# Mutating an antibody Fv against a Halomonadaceae phosphatase

The target is a TIGR01244 family phosphatase from Halomonadaceae, possibly one domain of the full protein. Its site spans helices and loops, mixing arginines and acidic residues with a small hydrophobic patch.

Target sequence: MTIQQVEDGVGLSGAMTAEDLENAQQQGFQALICNRRPAESADHDEQALAQKAQSLGLSWTCIPVATGEYSDADVAAFHEALETLPRPLLIFCRSGRRSIHLWALARIRHDGEQPETVLERMRALGHDPETLRPLLEPAGGSPDPE

The binder is an antibody Fv with a heavy chain (HC) and a light chain (LC), each numbered sequentially rather than by an antibody scheme.

Starting design: VH: QVQLLESGAELARPGASVKLSCKASGYTFTSKAMQWVRQRPGQGLEWIGAIFIRYGSTRYSQKFKGKATLTADTSSSTASMQLSSLASEDSAVYYCARGAGELDYWGQGTSVTVSS VL: DIQMTQSPSSLSASLGGKVTITCKANQDIDDELAWYQHKPGKGPRLLIYYASALQSGISSRFSGSGSGRDYSFSISNLEPEDAATYYCLQYLNFLFTFGGGTKLEIK

Structure prediction before any mutation:
Amino acid sequence: MTIQQVEDGVGLSGAMTAEDLENAQQQGFQALICNRRPAESADHDEQALAQKAQSLGLSWTCIPVATGEYSDADVAAFHEALETLPRPLLIFCRSGRRSIHLWALARIRHDGEQPETVLERMRALGHDPETLRPLLEPAGGSPDPE
Amino acid sequence: QVQLLESGAELARPGASVKLSCKASGYTFTSKAMQWVRQRPGQGLEWIGAIFIRYGSTRYSQKFKGKATLTADTSSSTASMQLSSLASEDSAVYYCARGAGELDYWGQGTSVTVSS
Amino acid sequence: DIQMTQSPSSLSASLGGKVTITCKANQDIDDELAWYQHKPGKGPRLLIYYASALQSGISSRFSGSGSGRDYSFSISNLEPEDAATYYCLQYLNFLFTFGGGTKLEIK
């Protein structure tokens, strides 16, 4: 299991096993945000992981999305989780791409961060900013009053 | 039920343009990207490009830059592709398909025939 | 550009048998790969996404595997309706490439 630091108190991972949850708990993580779809992997992996997280005292939130298909409700729920879950928290999906996309959109749309600053952080983590750029609204996609 | 209904067959002369349409129903039109794919006679599938409808942005295969132009009309839930400067090589069946990654629903295909 | 080499280009198999089709990318595509069934006169049908995830409503006789650059697709317990052309699609970074296709005949 490889965890990259996205920001202070937020780690990013790919697919996780029950052993990975134990390792994350031992590293001090207190919450997880899962962005995988229920039918995406073998049966009961998500349910088993949620149960394991509870047994370890970890907060568990699932916001399932398809690649490149992030509704306003999904982004808002992700932002709420970033703001309310205990830290440090770990966001994950199969490869980390959907999770880093949701993180980026949450910071731009709800926190007013500049798109190019967020895209640069994605690039520094090895995630191509061009995978997100088609999903940015004109004028940055943030609440005005710019 | 999700449905993508493509426009009818097109006959065109070399050098002309055509506009193909794909009317979506059974889902929120802006929640998904729309892709365009063609199949020339006896050939495999070729990707043309994508429109991310909520955002209005597009991506094109390098081969189809300048050939294809993708648009969408949210009021009619219709995605469109204009093909310009048609040549015989553009004779094919053209599909629309929804999704930004895997393409889970496809139209029935529109035949375009370019003849002198 | 990402290139996909799909093999074989055609094959024949018996009812109840099993077939395996491969796709190889010229670079790592991070499991961003789907498999499609295409029959004449119809739009393609999604079977597998993320290299191994079975699409809703698709028979478990279809399966996918692989990682990195090397991917496989299998159909077990072949039925007559499996006669079709099969394609892989890589969708890394929203720049898509199909494999060349595999025409499957059932004898």

All structures and binding effects here are model predictions, so experiments might show something different. Each variant is built on, and compared with, the best so far: the working design.

## LC Y50->K and S52->M

Do LC Y50->K and S52->M hurt or help binding? They hurt predicted binding badly.

LC Y50 lies against target E40 and R98 and hydrogen-bonds to T67 and R98. Lysine loses all this and puts a positive charge beside R98, which probably outweighs LC M52's new contact with target S41. The starting design stays.

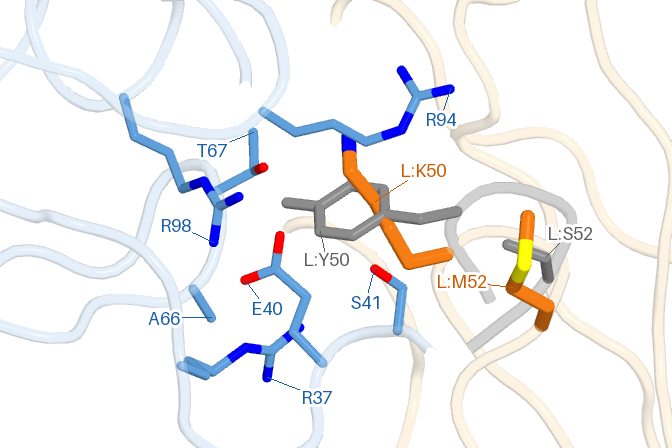
LC Y50->K and S52->M near target E40, S41, T67 and R98, with old side chains gray, new ones orange and target residues blue. In every panel, a dashed line is a polar contact in that particular model; the text follows the consensus of the predictions, so the two can differ.

## HC Y55->R and LC D30->N

Is the variant with HC Y55->R and LC D30->N worth pursuing? No, it is predicted to bind worse.

Arginine at HC 55 reaches the target backbone at L136 and A139 but gives up tyrosine's hydrogen bond to R109 and its packing against P134. LC N30 loses aspartate's hydrogen bond to target S95. Either mutation could be responsible, and the pair is dropped.

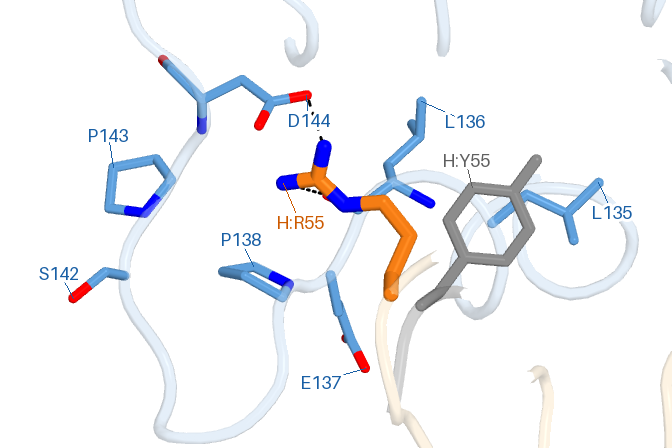
HC Y55->R beside target L135, L136 and E137.

## LC D30->N and N93->T

Do LC D30->N and N93->T strengthen the hold on the target? Yes, modelled binding strengthens.

Both positions actually loosen their contacts, LC 30 with target S95 and LC 93 with T131. Nearby, LC E32 gains a hydrogen bond to target S95, and LC Y50 trades a backbone-mediated bond with target T67 for one with R94. These adjustments may help, though the contacts offer no clear explanation. Both mutations enter the working design.

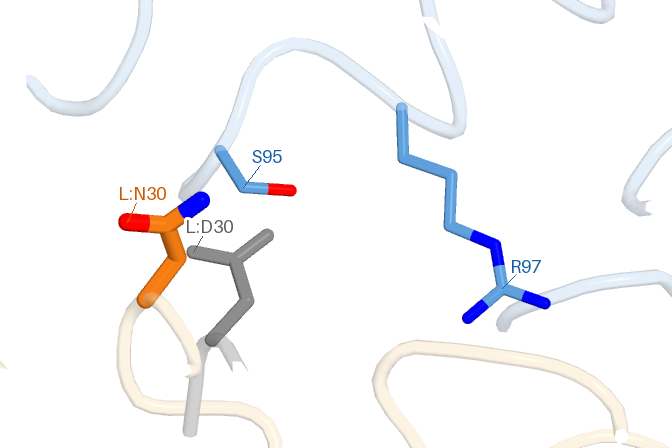
LC D30->N beside target S95 and R97.

## LC Y49->F and Y50->I

Would LC Y49->F and Y50->I leave binding unaffected? No, binding is expected to drop.

LC F49 still touches target R37 but no longer E40. LC I50 retains some packing but loses the hydrogen bonds to target T67, R94 and R98. Both variants replacing LC Y50 fare poorly, suggesting that its ring and hydroxyl suit this polar spot, although neither changes it alone. Both tyrosines stay.

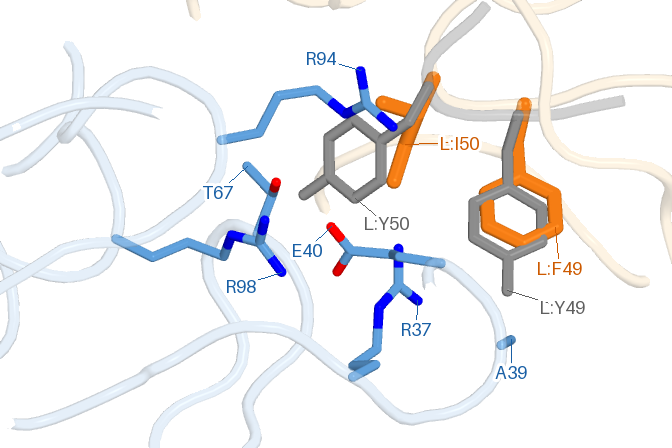
LC Y49->F and Y50->I among target R37, E40, T67, R94 and R98.

## HC R59->M, HC A100->N and LC Y91->E

Do HC R59->M, HC A100->N and LC Y91->E help or hurt? They hurt, with a large fall in computed binding.

HC M59 still rests against target P134 but cannot form arginine's salt bridge with E130. HC N100 and LC E91 keep their backbone hydrogen bonds to target E69 and R97, respectively. Elsewhere, the LC loses hydrogen bonds to target R94 and S95. No single cause stands out, and all three are discarded.

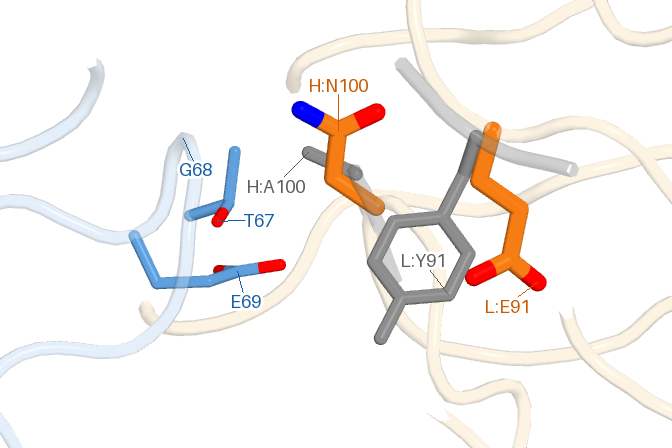
HC A100->N and LC Y91->E with target T67, G68 and E69.

## HC K32->R

Is HC K32->R worth pursuing? Not for binding, which is predicted to be about the same.

Lysine and arginine both lie against target E69 and form a salt bridge with it. A little extra contact from HC A33 and A100 brings no clear benefit, so lysine stays.

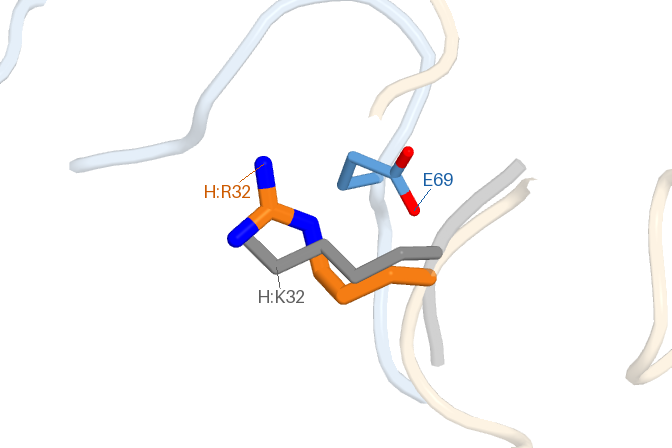
HC K32->R beside target E69.

## HC K32->H, LC E32->V and LC A53->Y

Do HC K32->H, LC E32->V and LC A53->Y tighten the grip? No, predicted binding gets much weaker.

In the working design, HC K32 pairs with target E69, LC E32 with target S95 and R97, and LC A53 sits against target E40. The variant cannot be placed reliably on the target, so its contacts are unknown. Lost charge pairs or crowding by tyrosine are plausible causes. None is kept.

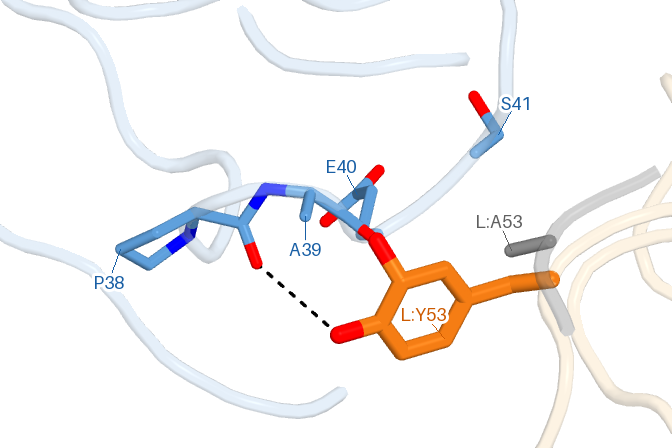
LC A53->Y near target P38, A39, E40 and S41.

## LC E32->H

Is binding indifferent to LC E32->H? No, it is predicted to drop sharply.

Again no trustworthy bound structure emerges, but now one mutation is enough. Glutamate accepts a hydrogen bond from target S95 and forms a salt bridge with R97. Bulkier, mostly neutral histidine probably cannot fill that role, and losing this glutamate could also explain the previous variant. LC E32 stays.

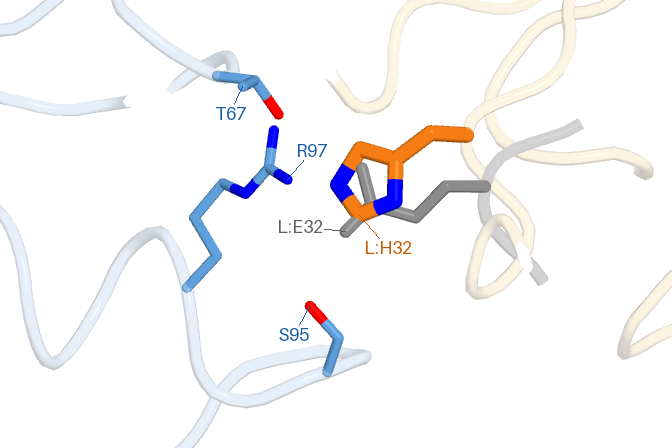
LC E32->H with target T67, S95 and R97.

## LC L92->W

Does LC L92->W hurt or help? It helps predicted binding.

The backbone hydrogen bond to target R97 remains, and tryptophan adds packing against that arginine. A broad aromatic ring is a good partner for arginine's flat, positive end, which may explain the gain. LC W92 joins the working design.

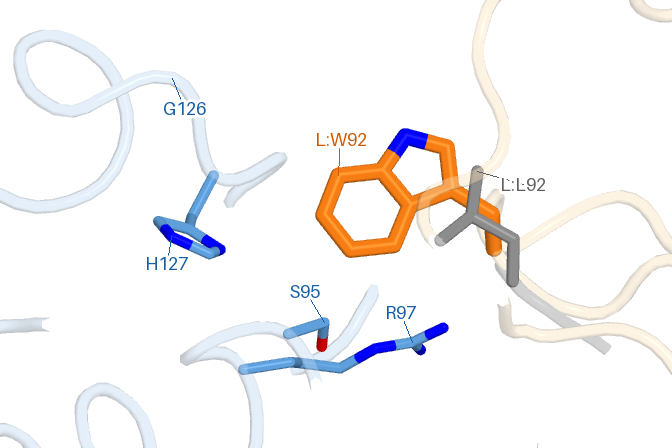
LC L92->W near target S95, R97, G126 and H127.

## HC F52->I and LC E32->Q

Is the combination of HC F52->I and LC E32->Q worth keeping? No, it binds worse in the model.

HC I52 touches target P134 and L135, as phenylalanine does. LC Q32 keeps the hydrogen bond to target S95 but loses the salt bridge to R97. This points to the negative charge as what matters at LC 32, though the smaller HC side chain may also cost something.

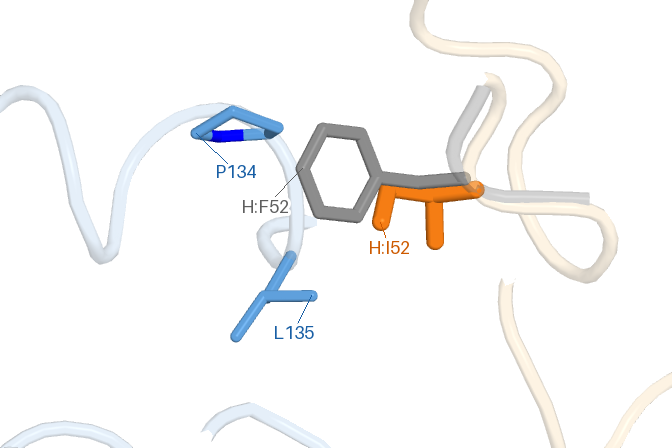
HC F52->I beside target P134 and L135.

## HC K32->H

Does HC K32->H alone strengthen the hold? No, computed binding stays roughly level.

Histidine keeps contact with target E69 without the salt bridge, so that charge pair appears dispensable. The earlier triple variant containing this mutation therefore probably suffers from its LC changes. The working design keeps lysine.

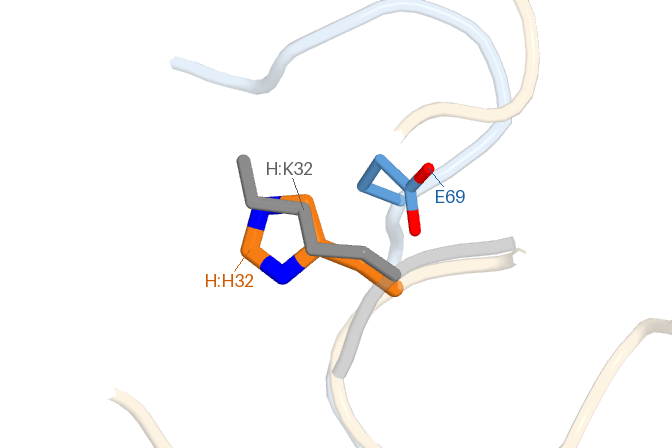
HC K32->H beside target E69.

## LC S52->W and F94->H

Would LC S52->W and F94->H leave binding unaffected? Yes, the prediction is essentially unchanged.

LC W52 replaces a hydrogen bond to target R94 with packing, while LC D31 stops packing there. LC H94 stays against target E130 and T131 and adds hydrogen bonds to D128. Gains and losses may cancel, and neither mutation is carried forward.

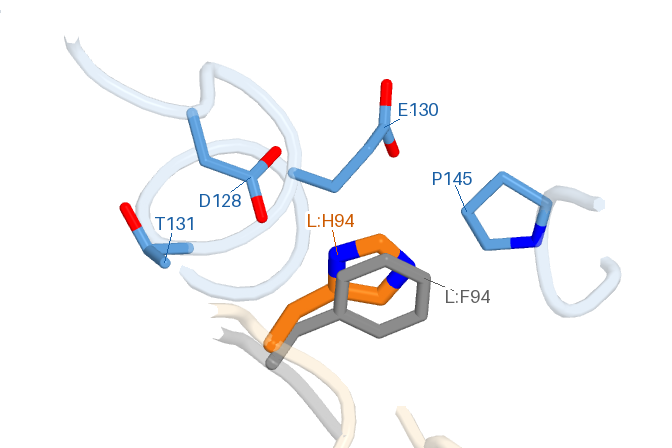
LC F94->H near target D128, E130 and T131.

## HC Y55->V, R59->H and G101->E

Do HC Y55->V, R59->H and G101->E help or hurt? They hurt modelled binding severely.

Valine loses the hydrogen bond to target R109, and histidine loses contact with P134. Where glycine only grazes target T67, glutamate hydrogen-bonds to it and pairs with R37. But the binder shifts, breaking the bonds from LC E32 to target S95 and from LC Y50 to target T67. Making room for glutamate may disturb more than it adds. All three are dropped.

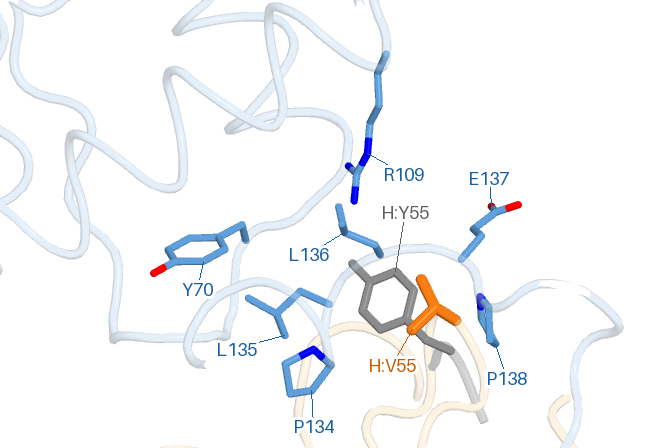
HC Y55->V near target R109, L135, L136 and E137.

## HC S57->T, LC A53->S and LC W92->F

Is the variant with HC S57->T, LC A53->S and LC W92->F worth pursuing? No, it is expected to bind worse.

HC T57 keeps its hydrogen bond to the backbone of target P134 and adds contact with E137. LC S53 swaps packing against target E40 for a bond to its backbone. LC F92 loses the packing against target R97, a plausible cause given tryptophan's earlier benefit. The working design stands.

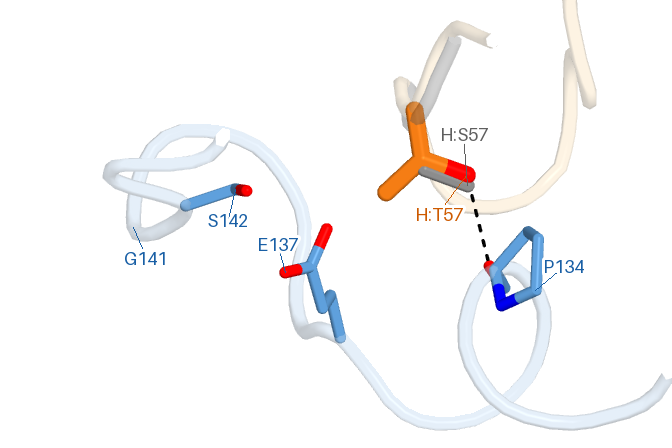
HC S57->T beside target P134 and E137.

## LC N30->K, S52->D and F94->V

Do LC N30->K, S52->D and F94->V strengthen the hold? Yes, predicted binding improves.

LC D52 turns a hydrogen bond with target R94 into a salt bridge, joining LC D31 at that arginine. LC K30, like asparagine, only brushes target S95, and LC V94 keeps contact with target E130 while releasing T131. The new charge pair is the likeliest explanation, but no variant isolates it. All three are kept.

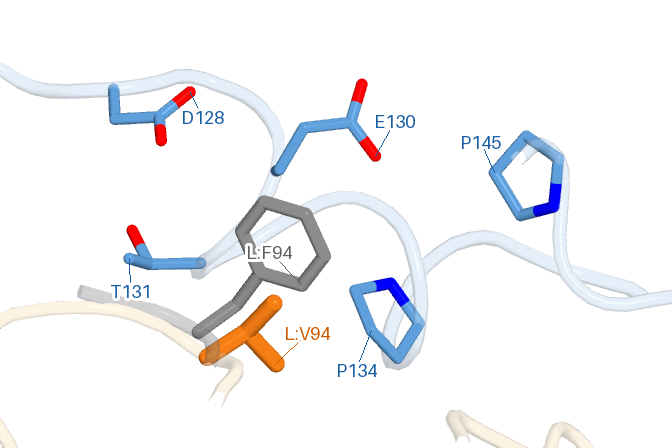
LC F94->V near target E130, T131 and P134.

## HC R59->K, HC G99->L and LC Y91->F

Is binding unaffected by HC R59->K, HC G99->L and LC Y91->F? No, it is predicted to fall steeply.

In the working design, HC R59 now pairs with target E137 and touches P134, D144 and P145. Lysine keeps P134 and pairs with E130 instead. HC 99 hardly meets target E69 either way, and LC F91 keeps the backbone bond to target R97. The lost arginine contacts may matter, or leucine may strain the HC loop, but the contacts do not settle it. None is kept.

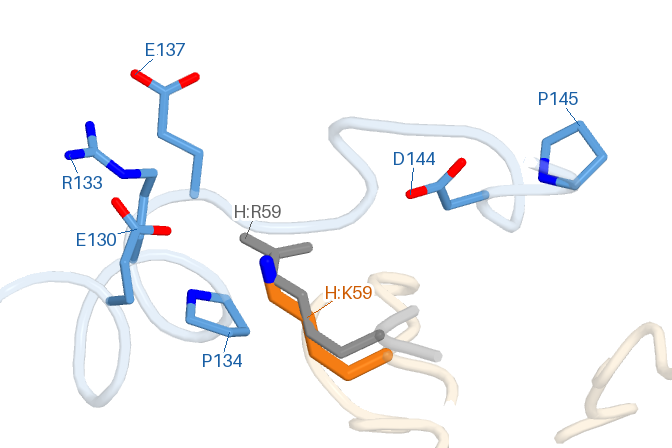
HC R59->K among target E130, P134, E137, D144 and P145.

## The final design

The best design carries LC D30->K (by way of asparagine), S52->D, L92->W, N93->T and F94->V, with the HC unchanged. It is predicted to bind far better than the start, and its interface is modelled with confidence.

Final design: VH: QVQLLESGAELARPGASVKLSCKASGYTFTSKAMQWVRQRPGQGLEWIGAIFIRYGSTRYSQKFKGKATLTADTSSSTASMQLSSLASEDSAVYYCARGAGELDYWGQGTSVTVSS VL: DIQMTQSPSSLSASLGGKVTITCKANQDIKDELAWYQHKPGKGPRLLIYYADALQSGISSRFSGSGSGRDYSFSISNLEPEDAATYYCLQYWTVLFTFGGGTKLEIK

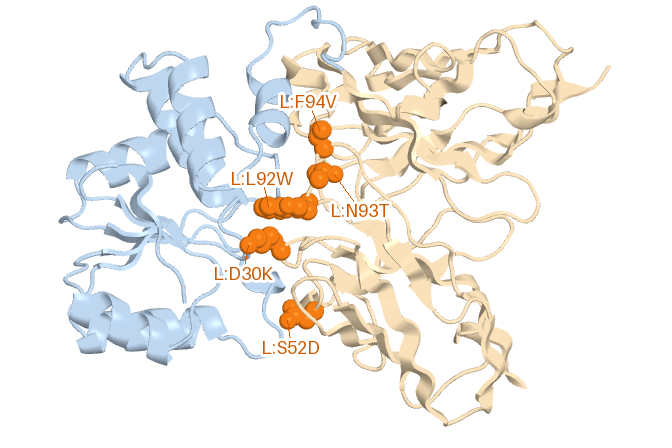
The final complex, with the target pale blue, the binder pale orange and side chains that differ from the start as orange spheres.

## What this target wants

The predictions favor acidic and aromatic side chains around the target's arginines. The clearest evidence is at target R97, which prefers glutamate at LC 32 and tryptophan at LC 92. Combined mutations also support tyrosine at LC 50, against target T67 and R98, and aspartate at LC 52, joining LC D31 at target R94.

On the HC, F52, Y55, S57 and R59 cover the target's P134 and L135 patch with packing and polar contacts at its edge. HC E102 pairs with target R37, though its importance is untested. HC 32 accepts lysine, arginine or histidine.

The predictions argue against removing the charge at LC 32 or placing a positive one beside target R98. Variants that replace HC Y55 or R59, or enlarge HC G99 or G101, also fare worse, always alongside other mutations, so those residues are best left in place.